Designing a nanobody against bacterial ribosome-recycling factor

A lysine at the end of a helix marks this site on the target, bacterial ribosome-recycling factor. Around it lie charged helical surfaces and loops bearing hydrophobic side chains. The binder is a 125-residue nanobody. Every structure and every effect on binding described here is computed, not measured.

Target sequence: MAFETTSEIISYHSEQCDSSVSAFRRELKKVRTGRASTGLLEGITVDYYGSKTPLNALAQISTPEARLILLQVYDSNAIEPIEKAIISSGLGLNPSRDGNVVRISVPALTEETRKDITRHLHKMAEDIRVSIRNHRRDANESLKKLEKEGDLSKDDSKRAQEAVQKQTDQFISKVDELLSAKEAEILEV

Starting binder: DVQLVESGGGLVQPGGSLRLSCAASGRTFSTRLMGWFRQAPGKEREFVVAITGGGSTDDAVSLEGRFTISRDNAKNTVYLQINSLRPEDTAVYYCASGRLRIYYPLSFLDNYDYWGQGTLVTVSS

Numbering runs sequentially along each chain and follows no antibody scheme. At the start, that lysine, Lys30, meets the binder's Asp58 and Asp59 in the CDR2 loop, while the binder's CDR3 loop lies across the target's loops and the helix carrying Thr113, Asp116 and His120. Each step alters the working design, meaning the best binder so far, and is compared with it.

1. Does changing Tyr103 to Asn help or hurt? It is predicted to hurt badly. This CDR3 tyrosine rests against the target's Val106 and Leu109 and hydrogen-bonds to the backbone of Pro107. With asparagine the binder cannot be placed reliably, probably because a small polar group cannot cover that hydrophobic surface. Tyrosine stays.

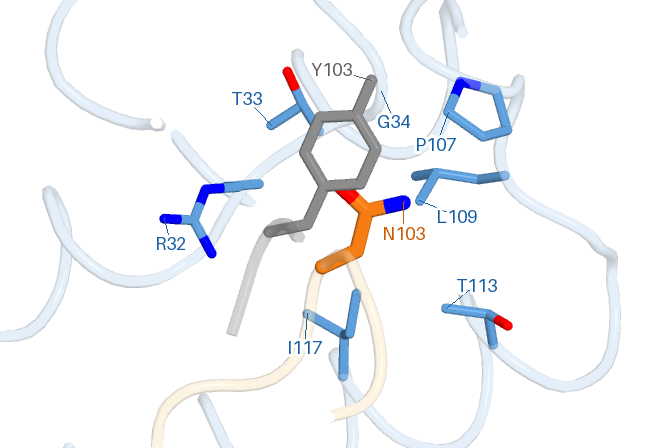
Tyr103 to Asn, with the old side chain gray, the new one orange, and target residues including Pro107 and Leu109 blue. Each close-up shows one of several predicted models, with close polar atoms joined by dashes; some don't hold up in repeat predictions, and the text doesn't count them.

2. What does Tyr103 to Asp do to the interaction? It loosens the modelled interaction greatly and is dropped. No dependable bound arrangement emerges. Aspartate also removes the ring from the target's Val106 and Leu109, and its charge is likely costly to bury there.

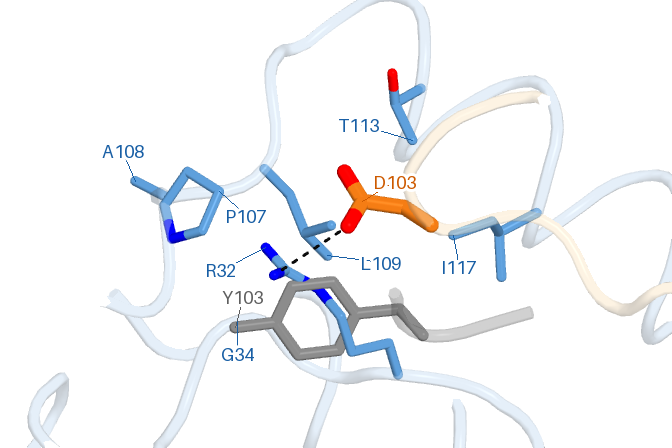
Tyr103 to Asp, near the target's Arg32, Pro107 and Leu109.

3. If we introduce Asp59 to Glu and Tyr104 to Leu, should the binder improve? No, expect a decline. Position 59 keeps its backbone hydrogen bond to the target's Lys30. In CDR3, leucine trades tyrosine's hydrogen bonds and packing with the target's Thr113 and Asp116 for contact with Ile117. That trade may be the cost, though this step cannot separate the replacements. Neither is kept.

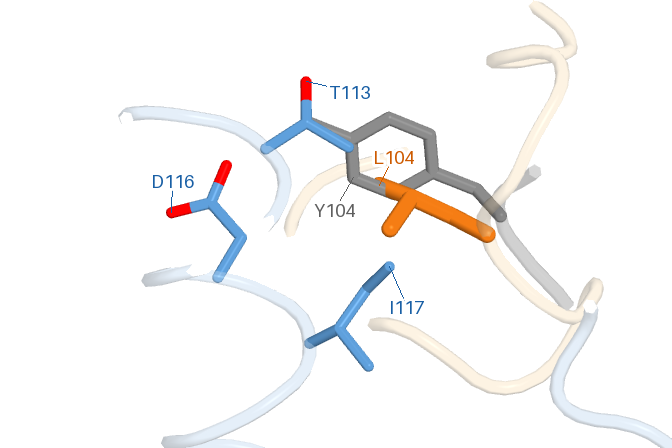
Tyr104 to Leu, beside the target's Thr113, Asp116 and Ile117.

4. What happens to binding when the binder carries Tyr104 to Phe? It is predicted to deteriorate, so tyrosine remains. The ring still lies against the target's Thr113 and Asp116 and also reaches Ile117, but the hydrogen bonds vanish. Since the side chains differ only by a hydroxyl, that group seems to matter on this polar patch.

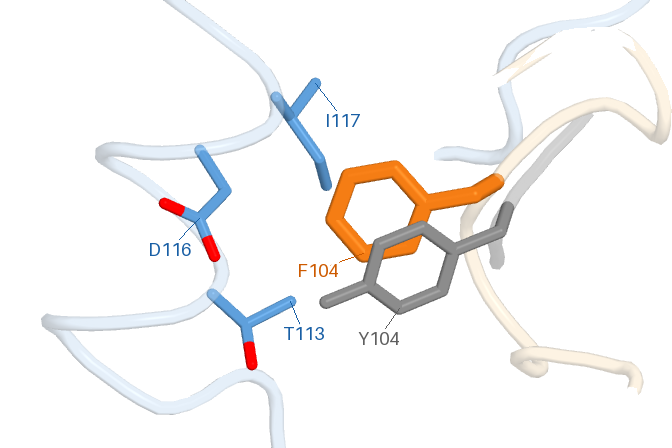
Tyr104 to Phe, with the target's Thr113, Asp116 and Ile117.

5. Does Ser107 to Arg help or hurt? It helps predicted binding and enters the working design. This CDR3 serine only grazes the target's His120, whereas arginine lies against Glu27 and forms a salt bridge with it, a plausible source of the gain. The binder's Pro105 also settles onto the target's Lys30 and Val31, although its Tyr104 loses the hydrogen bond to Thr113.

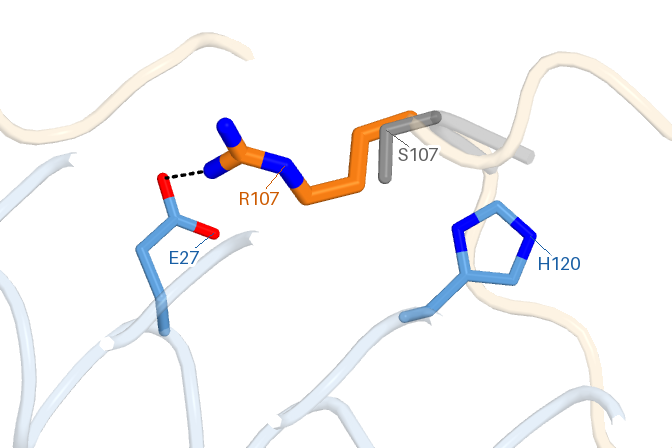
Ser107 to Arg, with the target's Glu27 and His120.

6. What does Pro105 to Met do to the interaction? It is computed to loosen it sharply, and proline stays. Proline sits against the target's Lys30 and Val31, while the methionine variant has no trustworthy placement. Proline restricts the backbone, so it may hold CDR3 in a shape that fits.

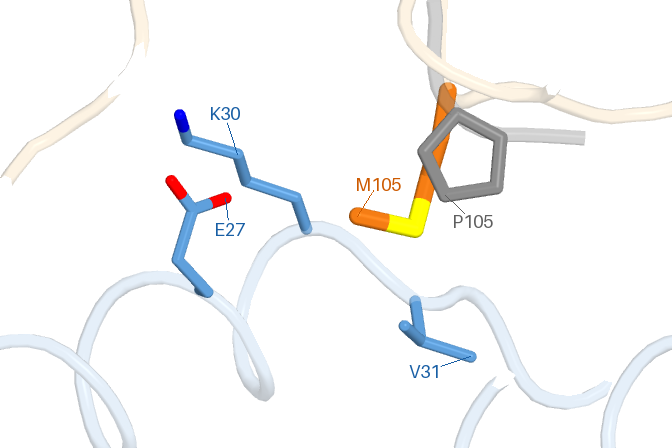
Pro105 to Met, laid onto the earlier design's pose near the target's Glu27, Lys30 and Val31.

7. Should we expect an improvement from Ser56 to Arg? No, expect no meaningful change. This CDR2 serine skims the target's Glu42 and Gly43. Arginine leans on Glu42 but forms no salt bridge, so nearness to an opposite charge apparently adds little here. The working design keeps serine.

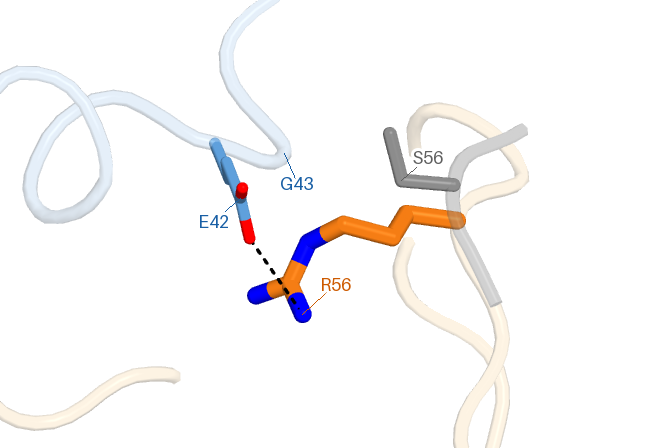
Ser56 to Arg, beside the target's Glu42 and Gly43.

8. What happens to binding with Pro105 to Ile? It is expected to deteriorate severely, and the replacement is discarded. Proline's contacts with the target's Lys30 and Val31 give way to an uncertain binding position. Isoleucine is hydrophobic too, which suggests that proline's shape is what counts.

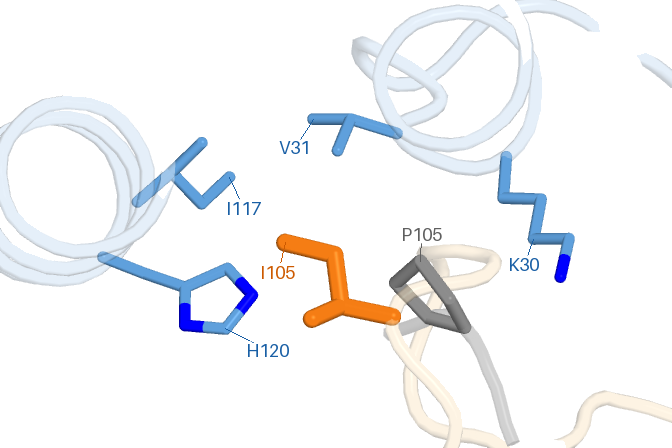
Pro105 to Ile, among the target's Lys30, Val31, Ile117 and His120.

9. Do Leu100 to Val and Pro105 to Val together help or hurt? They hurt predicted binding greatly, and neither is kept. In CDR3, Val100 retains the target's Leu91 and adds Gly90, while Val105 still meets Lys30 and Val31. The binder's Arg107 stops resting against Glu27, but the contacts hardly explain so large a fall. Losing proline is a likely cause, though it is not isolated here.

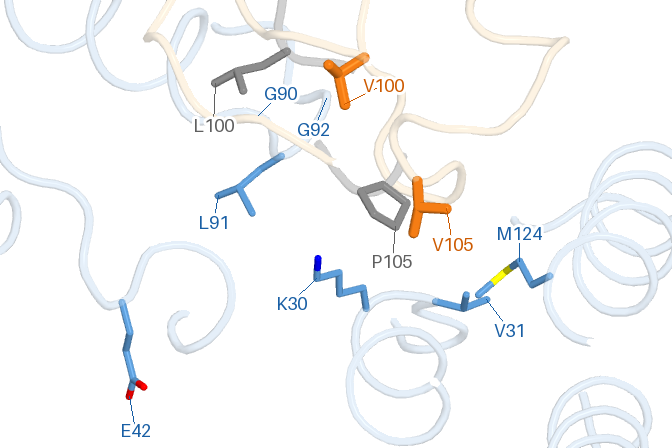
Leu100 to Val and Pro105 to Val, with the target's Lys30, Val31, Gly90 and Leu91.

10. What does Tyr104 to Leu do to the interaction on its own? It loosens it drastically in the prediction, so tyrosine stays. Tyrosine lies against the target's Thr113 and Asp116, hydrogen-bonding to the latter. Leucine has neither ring nor hydroxyl, and leaves no reliable complex. The fall exceeds that in step 3, but this binder differs at positions 59 and 107.

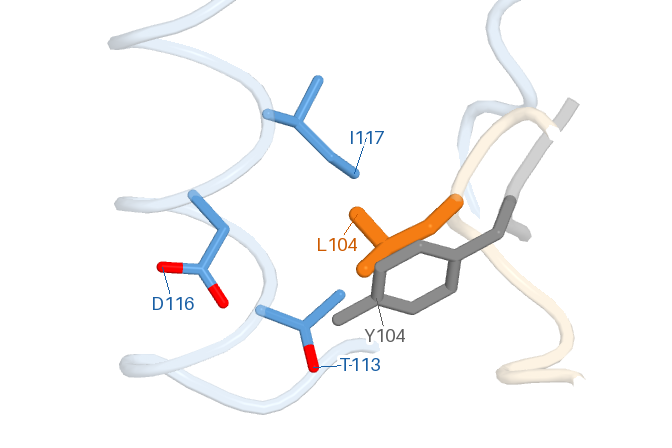
Tyr104 to Leu, near the target's Thr113, Asp116 and Ile117.

11. If we introduce Arg107 to Glu, should the binder improve? No, a decline is expected. Glutamate finds a salt bridge with the target's Lys30 and a hydrogen bond to His120, but puts a negative charge beside Glu27, arginine's former partner. Turning that attraction into repulsion probably outweighs the gains. Arginine is retained.

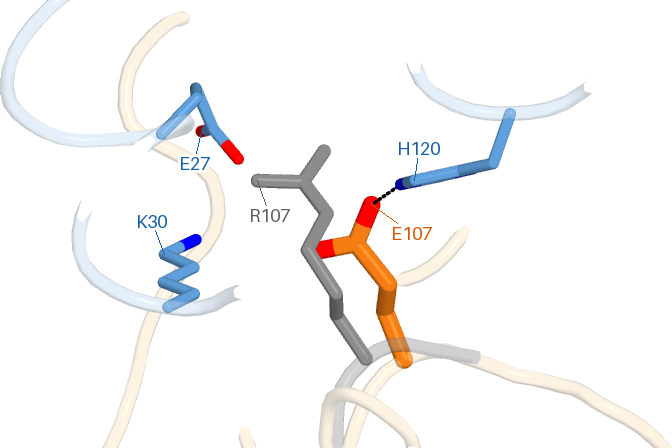
Arg107 to Glu, with the target's Glu27, Lys30 and His120.

12. What happens when the binder carries Leu100 to Ala and Phe108 to Tyr? Predicted binding deteriorates, and both are dropped. Position 100 moves from the target's Leu91 to Gly90. Position 108, also in CDR3, leaves the target's Ile117 and His120 and merely brushes Asp116. The whole binder shifts, gaining contact with Lys84 and Ser89 while its framework Val61 loses contacts at Arg26 and Glu27. Either replacement could contribute.

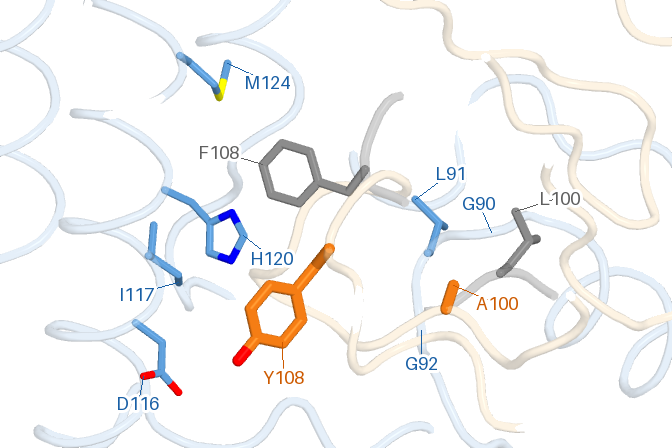
Leu100 to Ala and Phe108 to Tyr, with the target's Gly90, Leu91, Asp116, Ile117 and His120.

13. Does Ile102 to Phe help or hurt? It is predicted to hurt, so isoleucine stays. This CDR3 residue sits against the target's Leu93 and Pro107. Phenylalanine keeps these and adds Arg32, Leu40 and Val106. However, the binder's Arg107 loses its packing against Glu27, and its Asp110 loses a hydrogen bond to His120. The larger ring may disturb the rest of the loop.

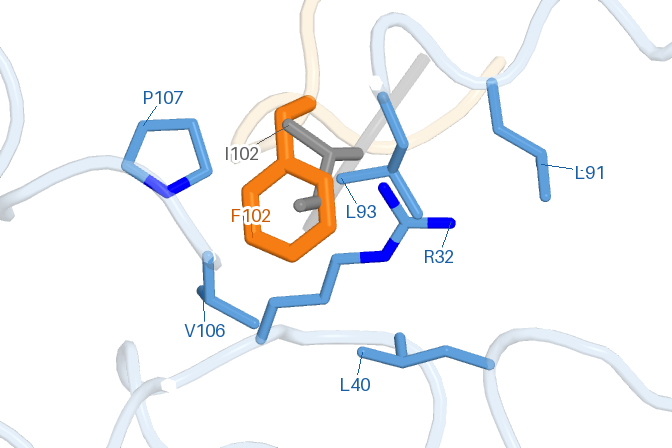
Ile102 to Phe, among the target's Arg32, Leu40, Leu93, Val106 and Pro107.

14. What does Phe108 to Tyr alone do to the interaction? It greatly loosens the computed interaction and is discarded. The ring gives up its seat on the target's Ile117 and His120, barely reaching Asp116 and His120. The binder's framework also loses contacts, including the salt bridge from its Glu44 to the target's Lys123. The added hydroxyl may lack room or a partner here.

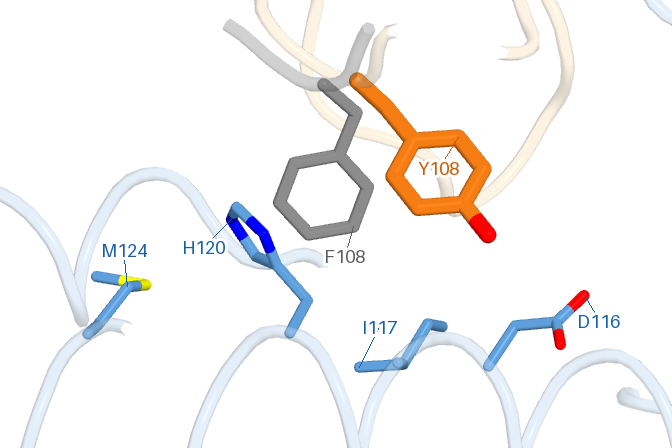
Phe108 to Tyr, beside the target's Asp116, Ile117, His120 and Met124.

15. Should Gly53 to Ser with Tyr103 to Trp improve the binder? Yes, improvement is expected, and both join the working design. Position 53, in CDR2, makes no lasting target contact before or after. Tryptophan keeps tyrosine's contacts with the target's Arg32, Gly34, Val106 and Leu109, gives up Pro107 and its hydrogen bond, and adds Leu40 and Thr113. The broader ring plausibly covers these loops better, though serine could contribute indirectly.

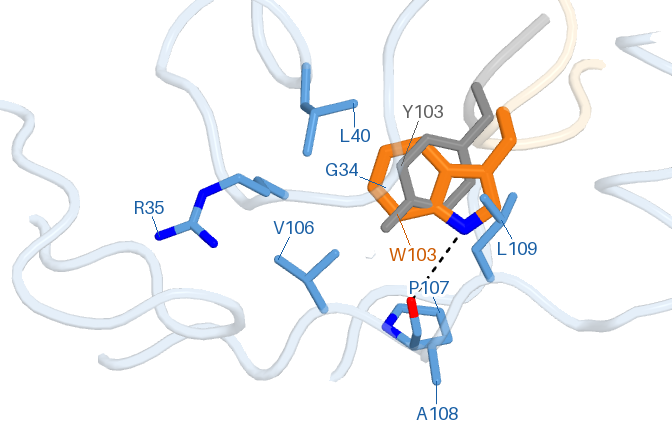
Tyr103 to Trp, among the target's Gly34, Leu40, Val106, Pro107 and Leu109.

16. What happens to binding with Pro105 to Leu and Phe108 to Leu? It is predicted to deteriorate steeply, and neither is kept. Proline rests on the target's Val31 and phenylalanine on Ile117 and His120, but the variant cannot be positioned with confidence. This fits the earlier losses of proline, leaving the effect of Leu108 unknown.

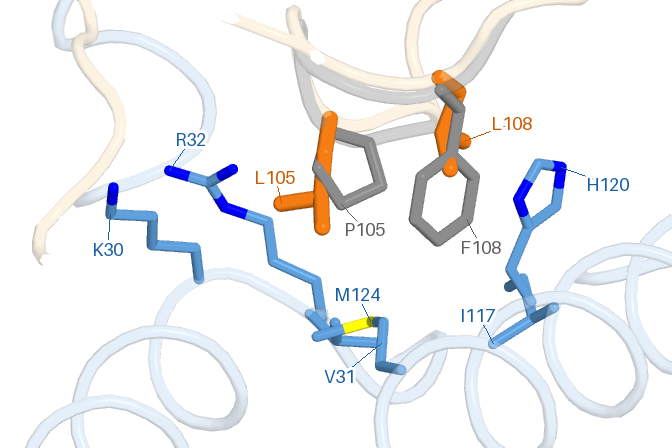
Pro105 to Leu and Phe108 to Leu, laid onto the earlier design's pose near the target's Val31, Ile117 and His120.

17. Do Asp58 to Asn and Leu100 to Arg help or hurt? Neither, by prediction, so the working design stands. Asparagine turns the salt bridge with the target's Lys30 into a hydrogen bond. Arginine preserves contact with the target's Leu91 and adds a hydrogen bond to the backbone of Glu42. Both may be tolerated, or their effects may cancel.

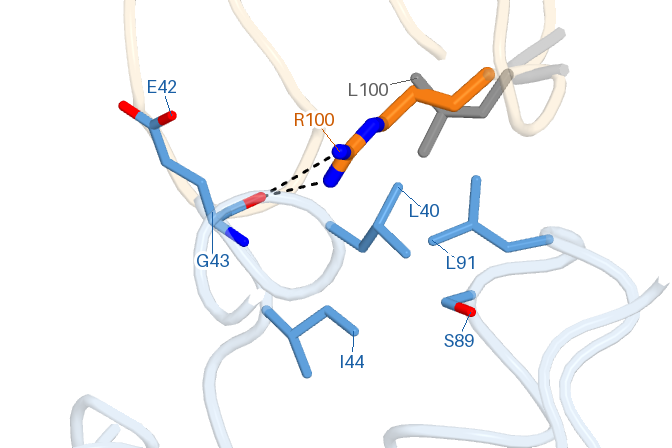
Leu100 to Arg, near the target's Glu42, Gly43 and Leu91.

The best design overall comes from step 15 and carries Gly53 to Ser, Tyr103 to Trp and Ser107 to Arg. It is predicted to bind far better than the start, with moderate confidence in its modelled interface.

Final binder: DVQLVESGGGLVQPGGSLRLSCAASGRTFSTRLMGWFRQAPGKEREFVVAITSGGSTDDAVSLEGRFTISRDNAKNTVYLQINSLRPEDTAVYYCASGRLRIWYPLRFLDNYDYWGQGTLVTVSS

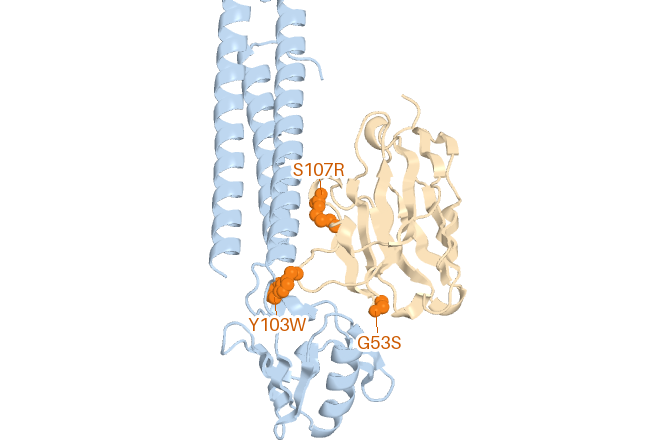
The final complex, with the target pale blue, the binder pale orange, and the side chains that differ from the start as orange spheres.

What does this target want from a binder? The predictions favor an interface carried mainly by CDR3. They prefer a large aromatic at binder position 103 over the target's Val106 and Leu109, isoleucine at 102 against Leu93 and Pro107, and tyrosine at 104 with its hydroxyl toward Asp116. They also favor proline at 105 against the target's Val31, a long positive side chain at 107 facing Glu27, and phenylalanine at 108 against Ile117 and His120. Around this core, the binder's Asp58 and Asp59 hold the target's Lys30, its Val61 lies along the same helix, and its Leu100 covers Leu91. Its Glu44 and Asp110 pair with the target's Lys123 and Arg119, respectively.

The predictions argue against small polar residues at binder position 103, giving up Pro105, a negative charge at 107 and a bulky ring at 102. They also treat tyrosine and phenylalanine as distinct choices, favoring the hydroxyl at 104 and disfavoring it at 108.